The target was a GntR family transcriptional regulator from Peptococcus.

Target sequence: MILIDQRSRVPIYEQIQENFEMLVLTGALKRDEQLPGVRTLAKELAINPNTIAKAYQLMEVAGIIYSLPGRGSFIALTADELRQRHRPQALQKFREVTFHLKEVGVAETEARAEVSRIYASPSEGRDKNDSRSESDEKI

Starting nanobody (VHH), numbered sequentially along the chain: EVQLVESGGGQVETGGSLRLSCQASGSISEFKMLAWFRQRPGKEREFVATILNIGNYKTYGSSVKGRFTISRDNAKSTVYLQMNSLKPEDTAVYYCYARGKYYHSWGQGTQVTVSS

Here is the predicted structure of the unmutated complex.
């Protein structure tokens, strides 16, 4: 059974796009890999095929995927390219939240501690036994 | 912050089967992605299989498709990798991976060795 967040204001087609982008960012889908067909994914998710088709259409307009007639849809970007696309938006959101922290009286040292706590977790696919920080950046 | 511990690795003959388990210290139902990766000797860590929270959508790396199956049991906070028709090239350390909205976690790995 598929559990869609019925209280979410995020449209289902945006949720689908976010999930595929996550697959690309983690390396689970690589450039030129094929996405599941619209009907196949719709059946697996128990979601209207038109919703899947809309998600694919929007991803194609955004340049995240490309389609080959009769062959299907494929990932257009590497993880690095997708990261570069998202960096400006992520940094803008961070600035907005940081301004609000300042307005509500969070000390700079407290804000920095929160950032340090988040970055302490290996985010790039290596555990704590990997002492090379350079290897962390490939994820 | 969720901890992941893999188990079920070991040595097996070519053509054999193993089932890996990944026990989470907390609920796995809120993760957007649960996955297995592996690192073969002298190689970079590579994707093996994933199961998304949305619709239990699953996808597999090309070298394991048709032979491996990912699954999960939310009640037991456990992710599984059923590995069938094992080949010597499947010899690797296998890592469990979980990704939520704001964080991700890696397991410490379990060794799988497939002998000729």
């Amino acid at each position: 059974m598929i559990l869609i967040d019925q209280r979410s204001r995020v449209p289902i087609y945006e949720q689908i796009q976010e999930n595929f982008e996550m697959l690309v960012l983690t390396g689970a889908l690589k450039r030129d890999e094929q996405l599941p067909g619209v009907r196949t994914l719709a059946k697996e998710l128990a979601i209207n095929p038109n919703t899947i088709a809309k998600a694919y259409q929007l991803m194609e307009v955004a340049g995240i995927i490309y389609s080959l007639p009769g062959r299907g849809s494929f990932i257009a970007l590497t993880a690095d390219e997708l990261r570069q696309r998202h960096r400006p938006q992520a940094l803008q959101k961070f600035r907005e939240v940081t301004f609000h922290l300042k307005e509500v009286g969070v000390a700079e040292t407290e804000a920095r501690a929160e950032v340090s706590r988040i970055y302490a977790s290996p985010s790039e696919g290596r555990d704590k036994n990997d002492s090379r920080s350079e290897s962390d950046e490939k994820i | 912050e969720v901890q992941l511990v893999e188990s079920g690795g070991g040595q097996v003959e070519t053509g054999g089967s193993l089932r890996l388990s990944c026990q989470a210290s907390g609920s796995i139902s809120e993760f957007k992605m649960l996955a297995w990766f592996r690192q073969r000797p002298g190689k970079e860590r590579e994707f093996v299989a994933t199961i998304l929270n949305i619709g239990n959508y699953k996808t597999y790396g090309s070298s394991v498709k048709g032979r491996f199956t990912i699954s999960r049991d939310n009640a037991k906070s456990t992710v599984y990798l059923q590995m069938n028709s094992l080949k010597p090239e499947d010899t690797a350390v296998y890592y469990c991976y979980a990704r939520g909205k704001y964080y991700h976690s890696w397991g410490q790995g379990t060794q799988v060795t497939v002998s000729s």

All structures and binding effects here are model predictions, so experiments might show something different.

The first step was T59D, in the binder's CDR2. Against the starting design, it was predicted to make a far poorer binder. T59 had no steady contact with the target, and the aspartate variant could not be placed reliably, so the contacts did not explain the drop. The starting design remained the parent, the best design so far and the base for the next edit.

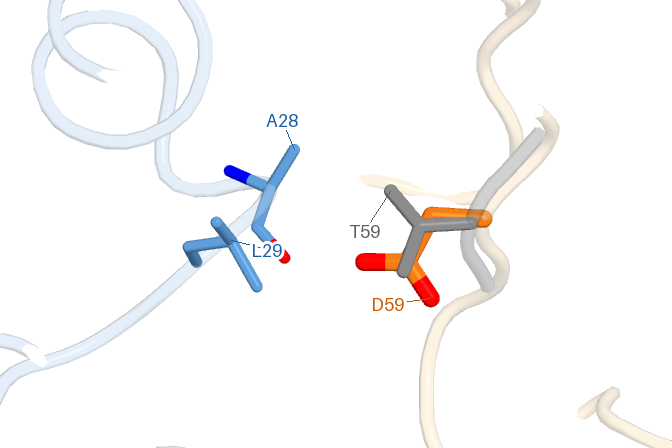
T59D near target A28 and L29, with the old side chain in gray, the new one in orange and target residues in blue. Only one of the repeated predictions is pictured each time, with dashes for its possible hydrogen bonds; the discussion ignores those that don't recur across predictions.

Next came R99D in CDR3, and the takeaway was that computed binding deteriorated sharply. R99 had rested against target M22, whereas the variant had no dependable binding position. Aspartate reverses the charge and removes most of the long stem that lets arginine lie along a methionine, and either change may have mattered. The edit was dropped.

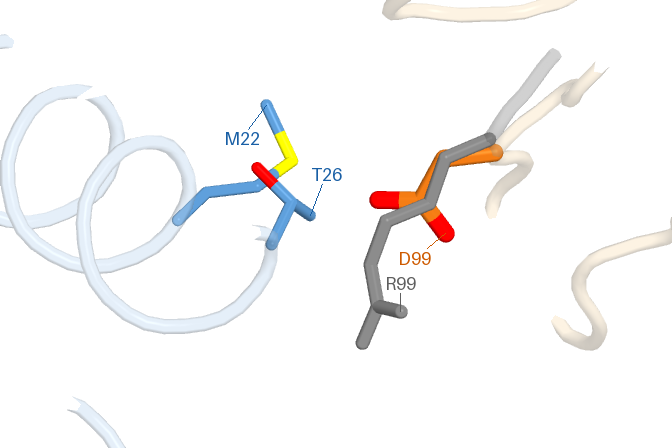
R99D, shown with target M22 and T26.

The I54K variant, in CDR2, was expected to bind more weakly than the parent. I54 had touched target I4, N19 and L45, and with lysine the model could not settle on a complex. A charged amine was probably a poor match for this largely greasy patch, where it would have to shed water. Lysine was not kept.

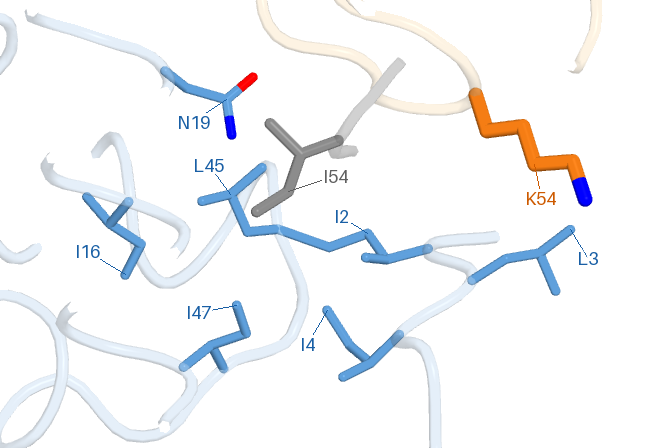
I54K laid onto the parent's pose, among target I4, I16, N19 and L45.

Placed in the parent, I54F seemed favorable to predicted binding. Phenylalanine kept the contacts with target I4, N19 and L45 and also reached I16. The larger ring probably filled nonpolar space that isoleucine had left open, a reading that also fit the lysine result. The I54F design became the parent.

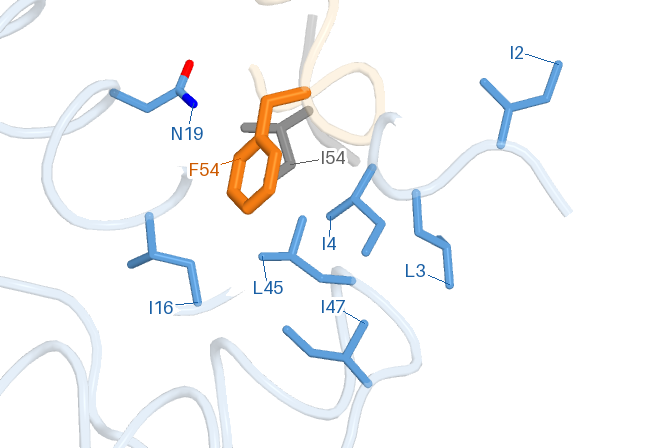
I54F among target I4, I16, N19 and L45.

Against this new parent, R99F was predicted to leave a much poorer binder. By now R99 both lay against target M22 and formed a salt bridge with target E124. The phenylalanine variant gave no trustworthy complex. An aromatic ring can suit methionine, but it cannot pair with a glutamate, so hydrophobic bulk alone apparently did not replace arginine. R99 stayed.

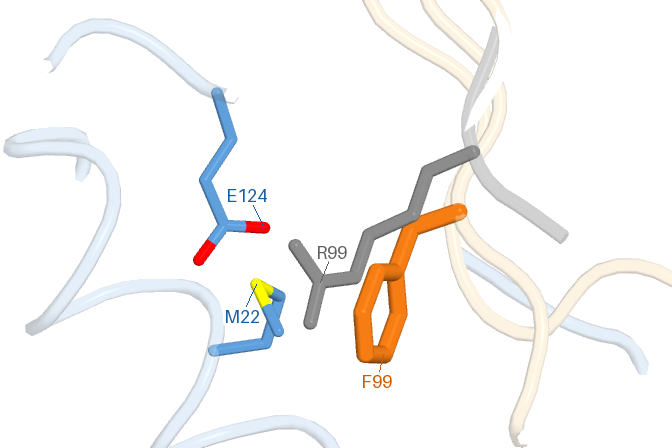
R99F beside target M22 and E124.

For the CDR3 pair Y97N/R99N, the upshot was a steep fall in modelled binding. Y97 had leaned on target E124 and hydrogen-bonded to it, while R99 engaged E124 and M22. The variant could not be positioned with confidence. Asparagine may have been too short for either job, though the loss could not be divided between the edits. Both were discarded.

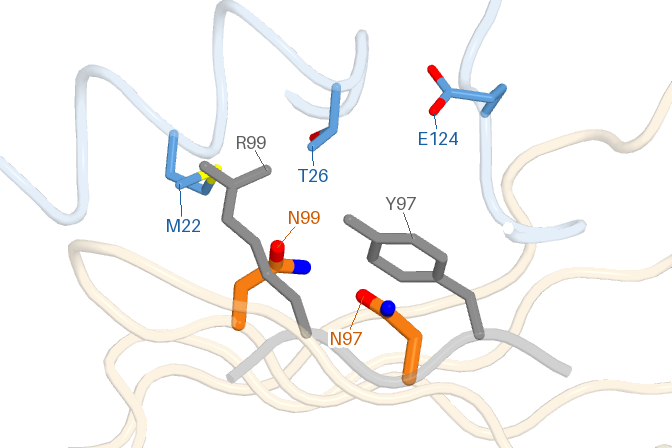
Y97N/R99N with target M22, T26 and E124.

The Y57S variant, back in CDR2, was expected to bind far more weakly than the parent. The tyrosine had sat against target P36 and L41, and no reliable arrangement emerged with serine. Serine keeps a hydroxyl but loses the ring, which suggested that the broad aromatic surface was what suited these nonpolar neighbors. Y57 was retained.

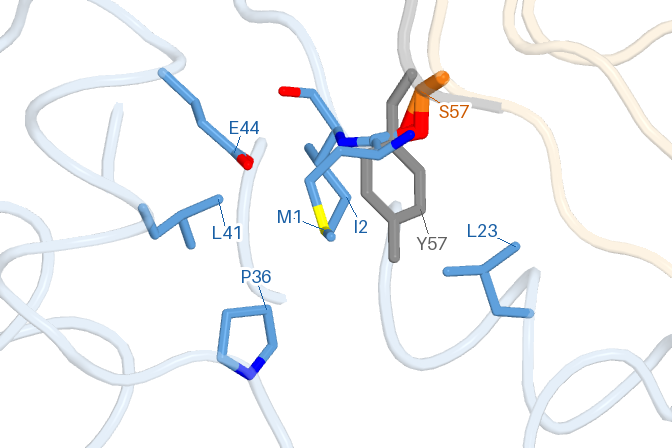
Y57S near target P36, L41 and E44.

L52M/Y57N appeared strongly unfavorable to computed binding when put into the parent. Binder L52 had contacted target N19 and L23, and Y57 had covered target P36 and L41, but the variant's placement was uncertain. Losing the ring again would fit the serine result, although the more flexible methionine could also have contributed. Neither edit went forward.

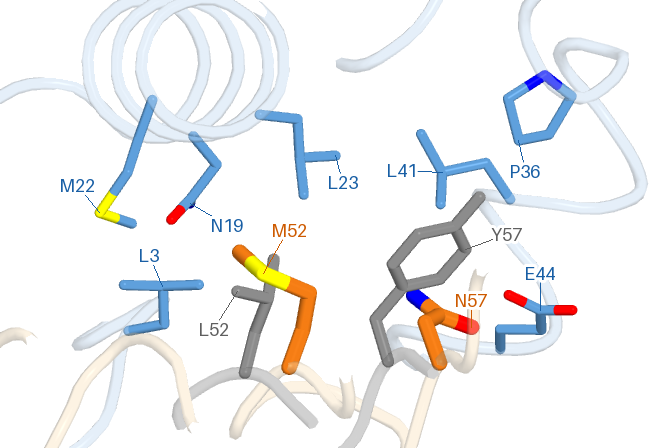
L52M/Y57N with target N19, L23, P36 and L41.

Compared with the parent, K32L in CDR1 was predicted to give a poorer binder. Lysine had touched target M22, and leucine kept that contact and added target L3. The binder shifted, however. Its W106 met target G125, while F54 lost target I16 and Y97 lost both its packing and its hydrogen bond with target E124. Those losses plausibly outweighed the local gain, and K32 stayed.

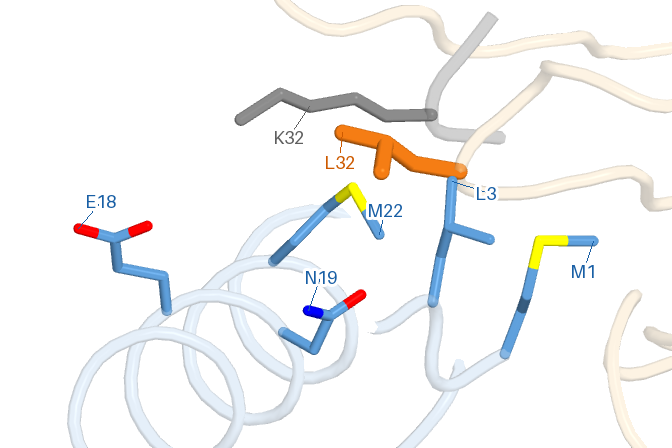
K32L beside target L3, N19 and M22.

The takeaway for the neighboring M33L was that predicted binding declined. Leucine touched target M22 and T26, just as methionine had. Yet the pose moved, separating binder F54 from target I16 and breaking the hydrogen bond from binder H104 to the backbone of target P122. The branched side chain may have fitted less comfortably than a slender, flexible one. The parent was unchanged.

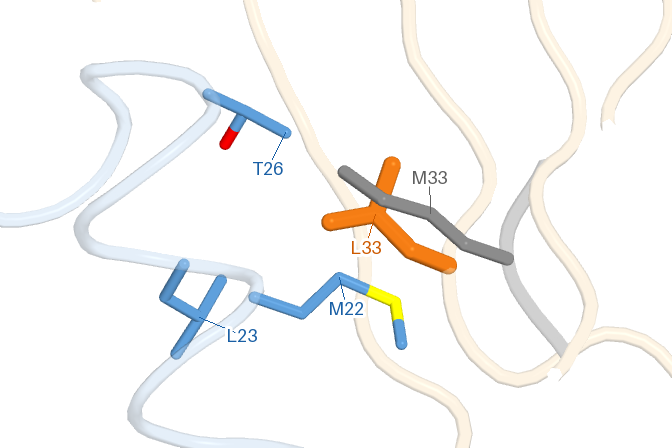
M33L with target M22, L23 and T26.

The F54I/Y97K variant was expected to show much weaker binding than the parent. It gave up the ring that met target I4, I16, N19 and L45, along with the tyrosine bonded to target E124, and it yielded no convincing complex. Isoleucine had already proved the lesser choice at 54, but the starting design had found a pose with it, so Y97K probably added to the damage. Both edits were left behind.

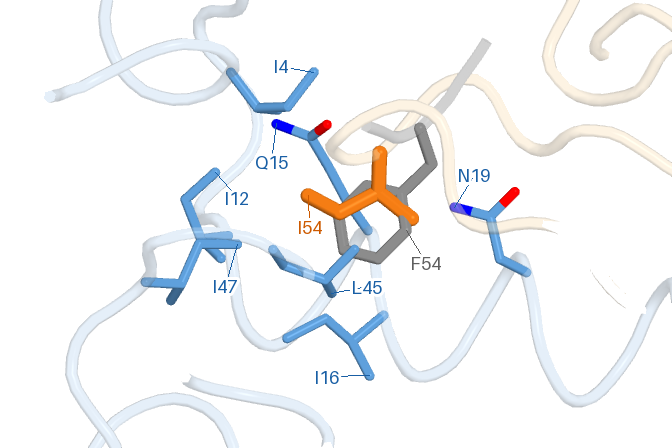
The F54I edit of the pair, among target I4, I16, N19 and L45.

In the parent, R99Q seemed unfavorable to modelled binding, though less drastically than the earlier replacements at 99. Arginine had contacted target M22 and paired with E124, and the glutamine variant had no well-defined placement. Glutamine retains some of arginine's length and polarity, which might explain the milder loss, but like every substitute tried there it lacks the positive charge. Arginine was kept.

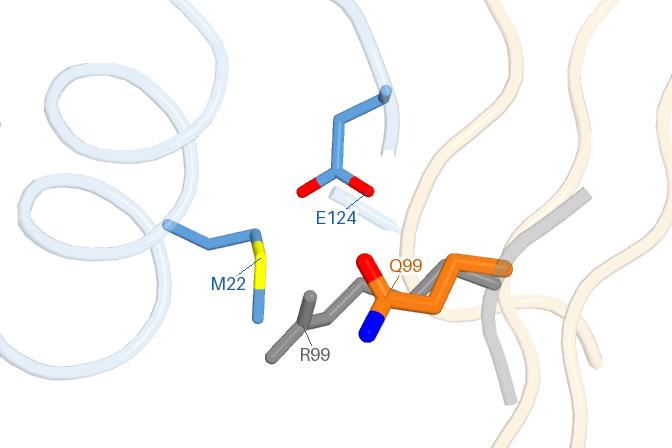
R99Q next to target M22 and E124.

Against the parent, G55Y in CDR2 was predicted to make a far better binder. Glycine had only grazed target L3 and L45, whereas tyrosine settled against L45 and I47, probably covering nonpolar surface that a residue with no side chain could not. As the pose adjusted, binder F54 gained target Q15, Y57 gained target L45 and R99 gained target T26.

There were losses too: binder F47 left target G27, and both the R99 salt bridge to target E124 and the H104 hydrogen bond to target P122 disappeared. Those polar links were apparently expendable once CDR2 packed more extensively. G55Y joined I54F in the parent.

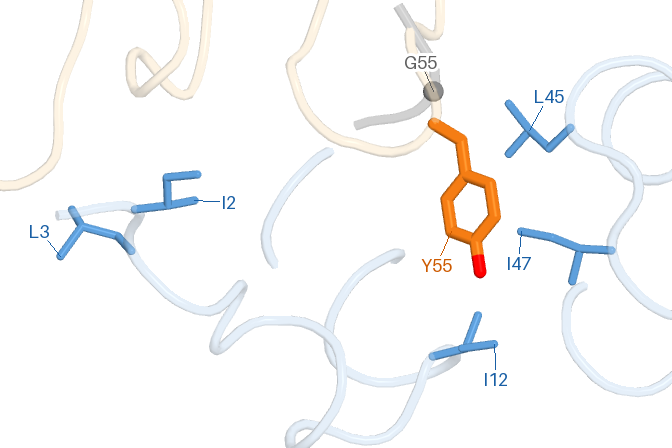
G55Y with target L3, L45 and I47.

For N53K/T59K, also in CDR2, the upshot was that computed binding improved. Position 53 had no steady target contact before or after. K59, unlike the threonine, hydrogen-bonded to the backbone of target A28, lay along L29 and formed a salt bridge with E33. The pose shifted, and binder W106 lost its contact with target E124.

The contacts pointed toward K59, and an acidic neighbor could also explain why aspartate had fared badly there. Still, neither lysine was tested alone, so the credit remained with the pair. Both were carried forward.

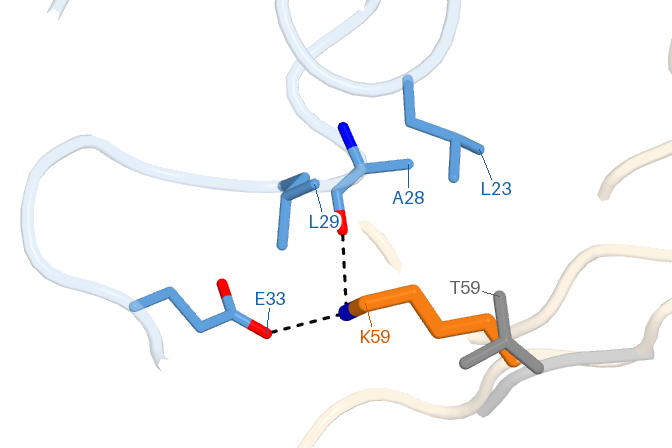
The T59K edit of the pair, with target A28, L29 and E33.

The L52V variant was expected to bind far more weakly than this parent. Leucine had reached target N19 and L23, while valine touched N19 and M22 instead. The binder moved, taking Y57 off target E44 and pressing framework R45 against target R126, a like charge. Valine was probably too short to reach L23, and the repulsion may have compounded the loss. L52 stayed.

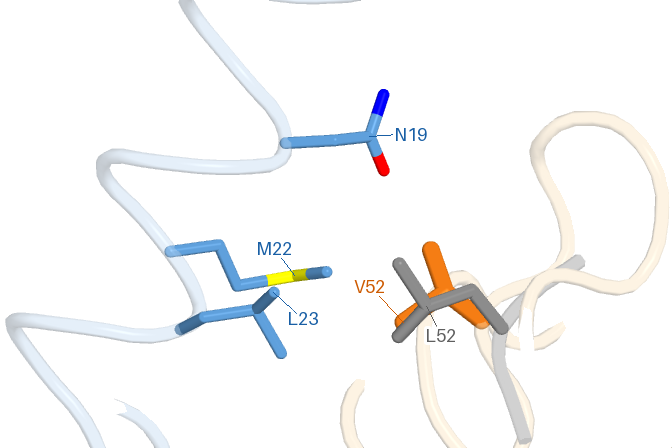
L52V beside target N19, M22 and L23.

Y55V/N56E, when placed in the parent, appeared unfavorable to predicted binding. In a shifted pose, valine kept target L45 and picked up L3 and I4, but lost the I47 contact that tyrosine had made. Position 56 had no lasting contact as either residue. A small branched side chain may have covered the patch less well than a ring, although an effect of the added negative charge could not be excluded. The pair was dropped.

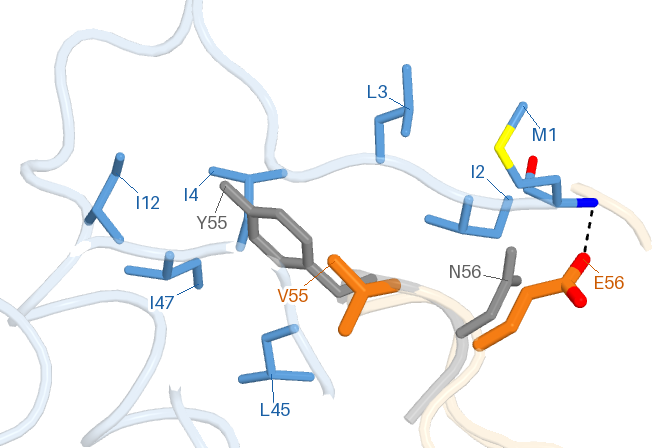
Y55V/N56E near target L3, I4, L45 and I47.

Relative to the parent, F54S/K101E was predicted to leave a much poorer binder. F54 had nestled among target Q15, I16, N19, L45 and I47, but serine merely brushed L3, Q15 and N19, and the pose changed. Binder position 101, in CDR3, made no steady contact either way. Emptying the hydrophobic site was the likelier cause, though the charge reversal was not tested separately. Neither edit was kept.

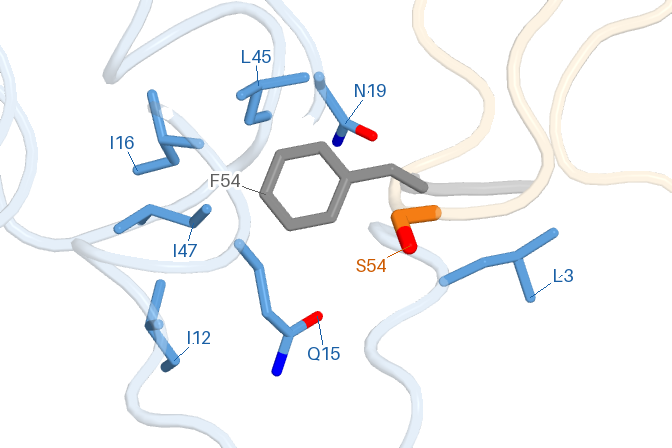
The F54S edit of the pair, among target Q15, I16, N19, L45 and I47.

The best design overall was N53K/I54F/G55Y/T59K, which had a confidently modelled interface and was predicted to bind far better than the start.

Final sequence: EVQLVESGGGQVETGGSLRLSCQASGSISEFKMLAWFRQRPGKEREFVATILKFYNYKKYGSSVKGRFTISRDNAKSTVYLQMNSLKPEDTAVYYCYARGKYYHSWGQGTQVTVSS

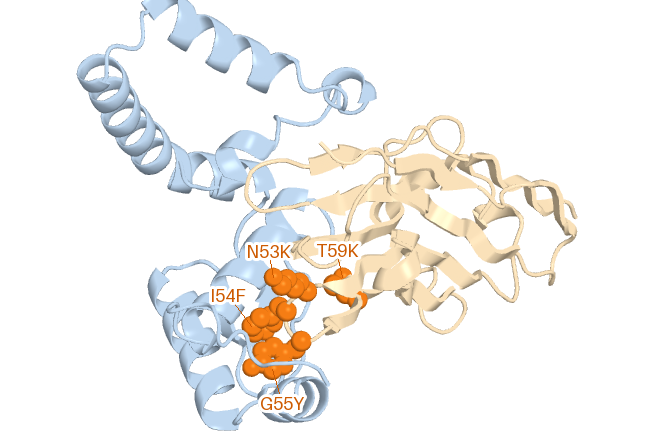
The whole final complex, with the target in pale blue, the binder in pale orange and the side chains that differ from the start as orange spheres.

For this target, the predictions favored an interface built around a bulky, largely aromatic CDR2. That meant phenylalanine at 54 against target Q15, I16, N19, L45 and I47, tyrosine at 55 over target L45 and I47, and tyrosine at 57 along target L41, E44 and L45. Position 52 did best as a leucine long enough to reach target L23. Lysine at 59, introduced together with K53, complemented target E33 and the nearby backbone.

Outside CDR2, the models favored keeping binder K32, M33, Y97 and R99 around target M22 and T26, with a flexible methionine at 33 and a long, positive side chain at 99. They argued against small or polar replacements for the CDR2 rings, a lysine at 54, and acidic residues at 59 or 99. Even conservative swaps such as L52V and M33L were best avoided, since they moved the whole binder and cost predicted contacts elsewhere.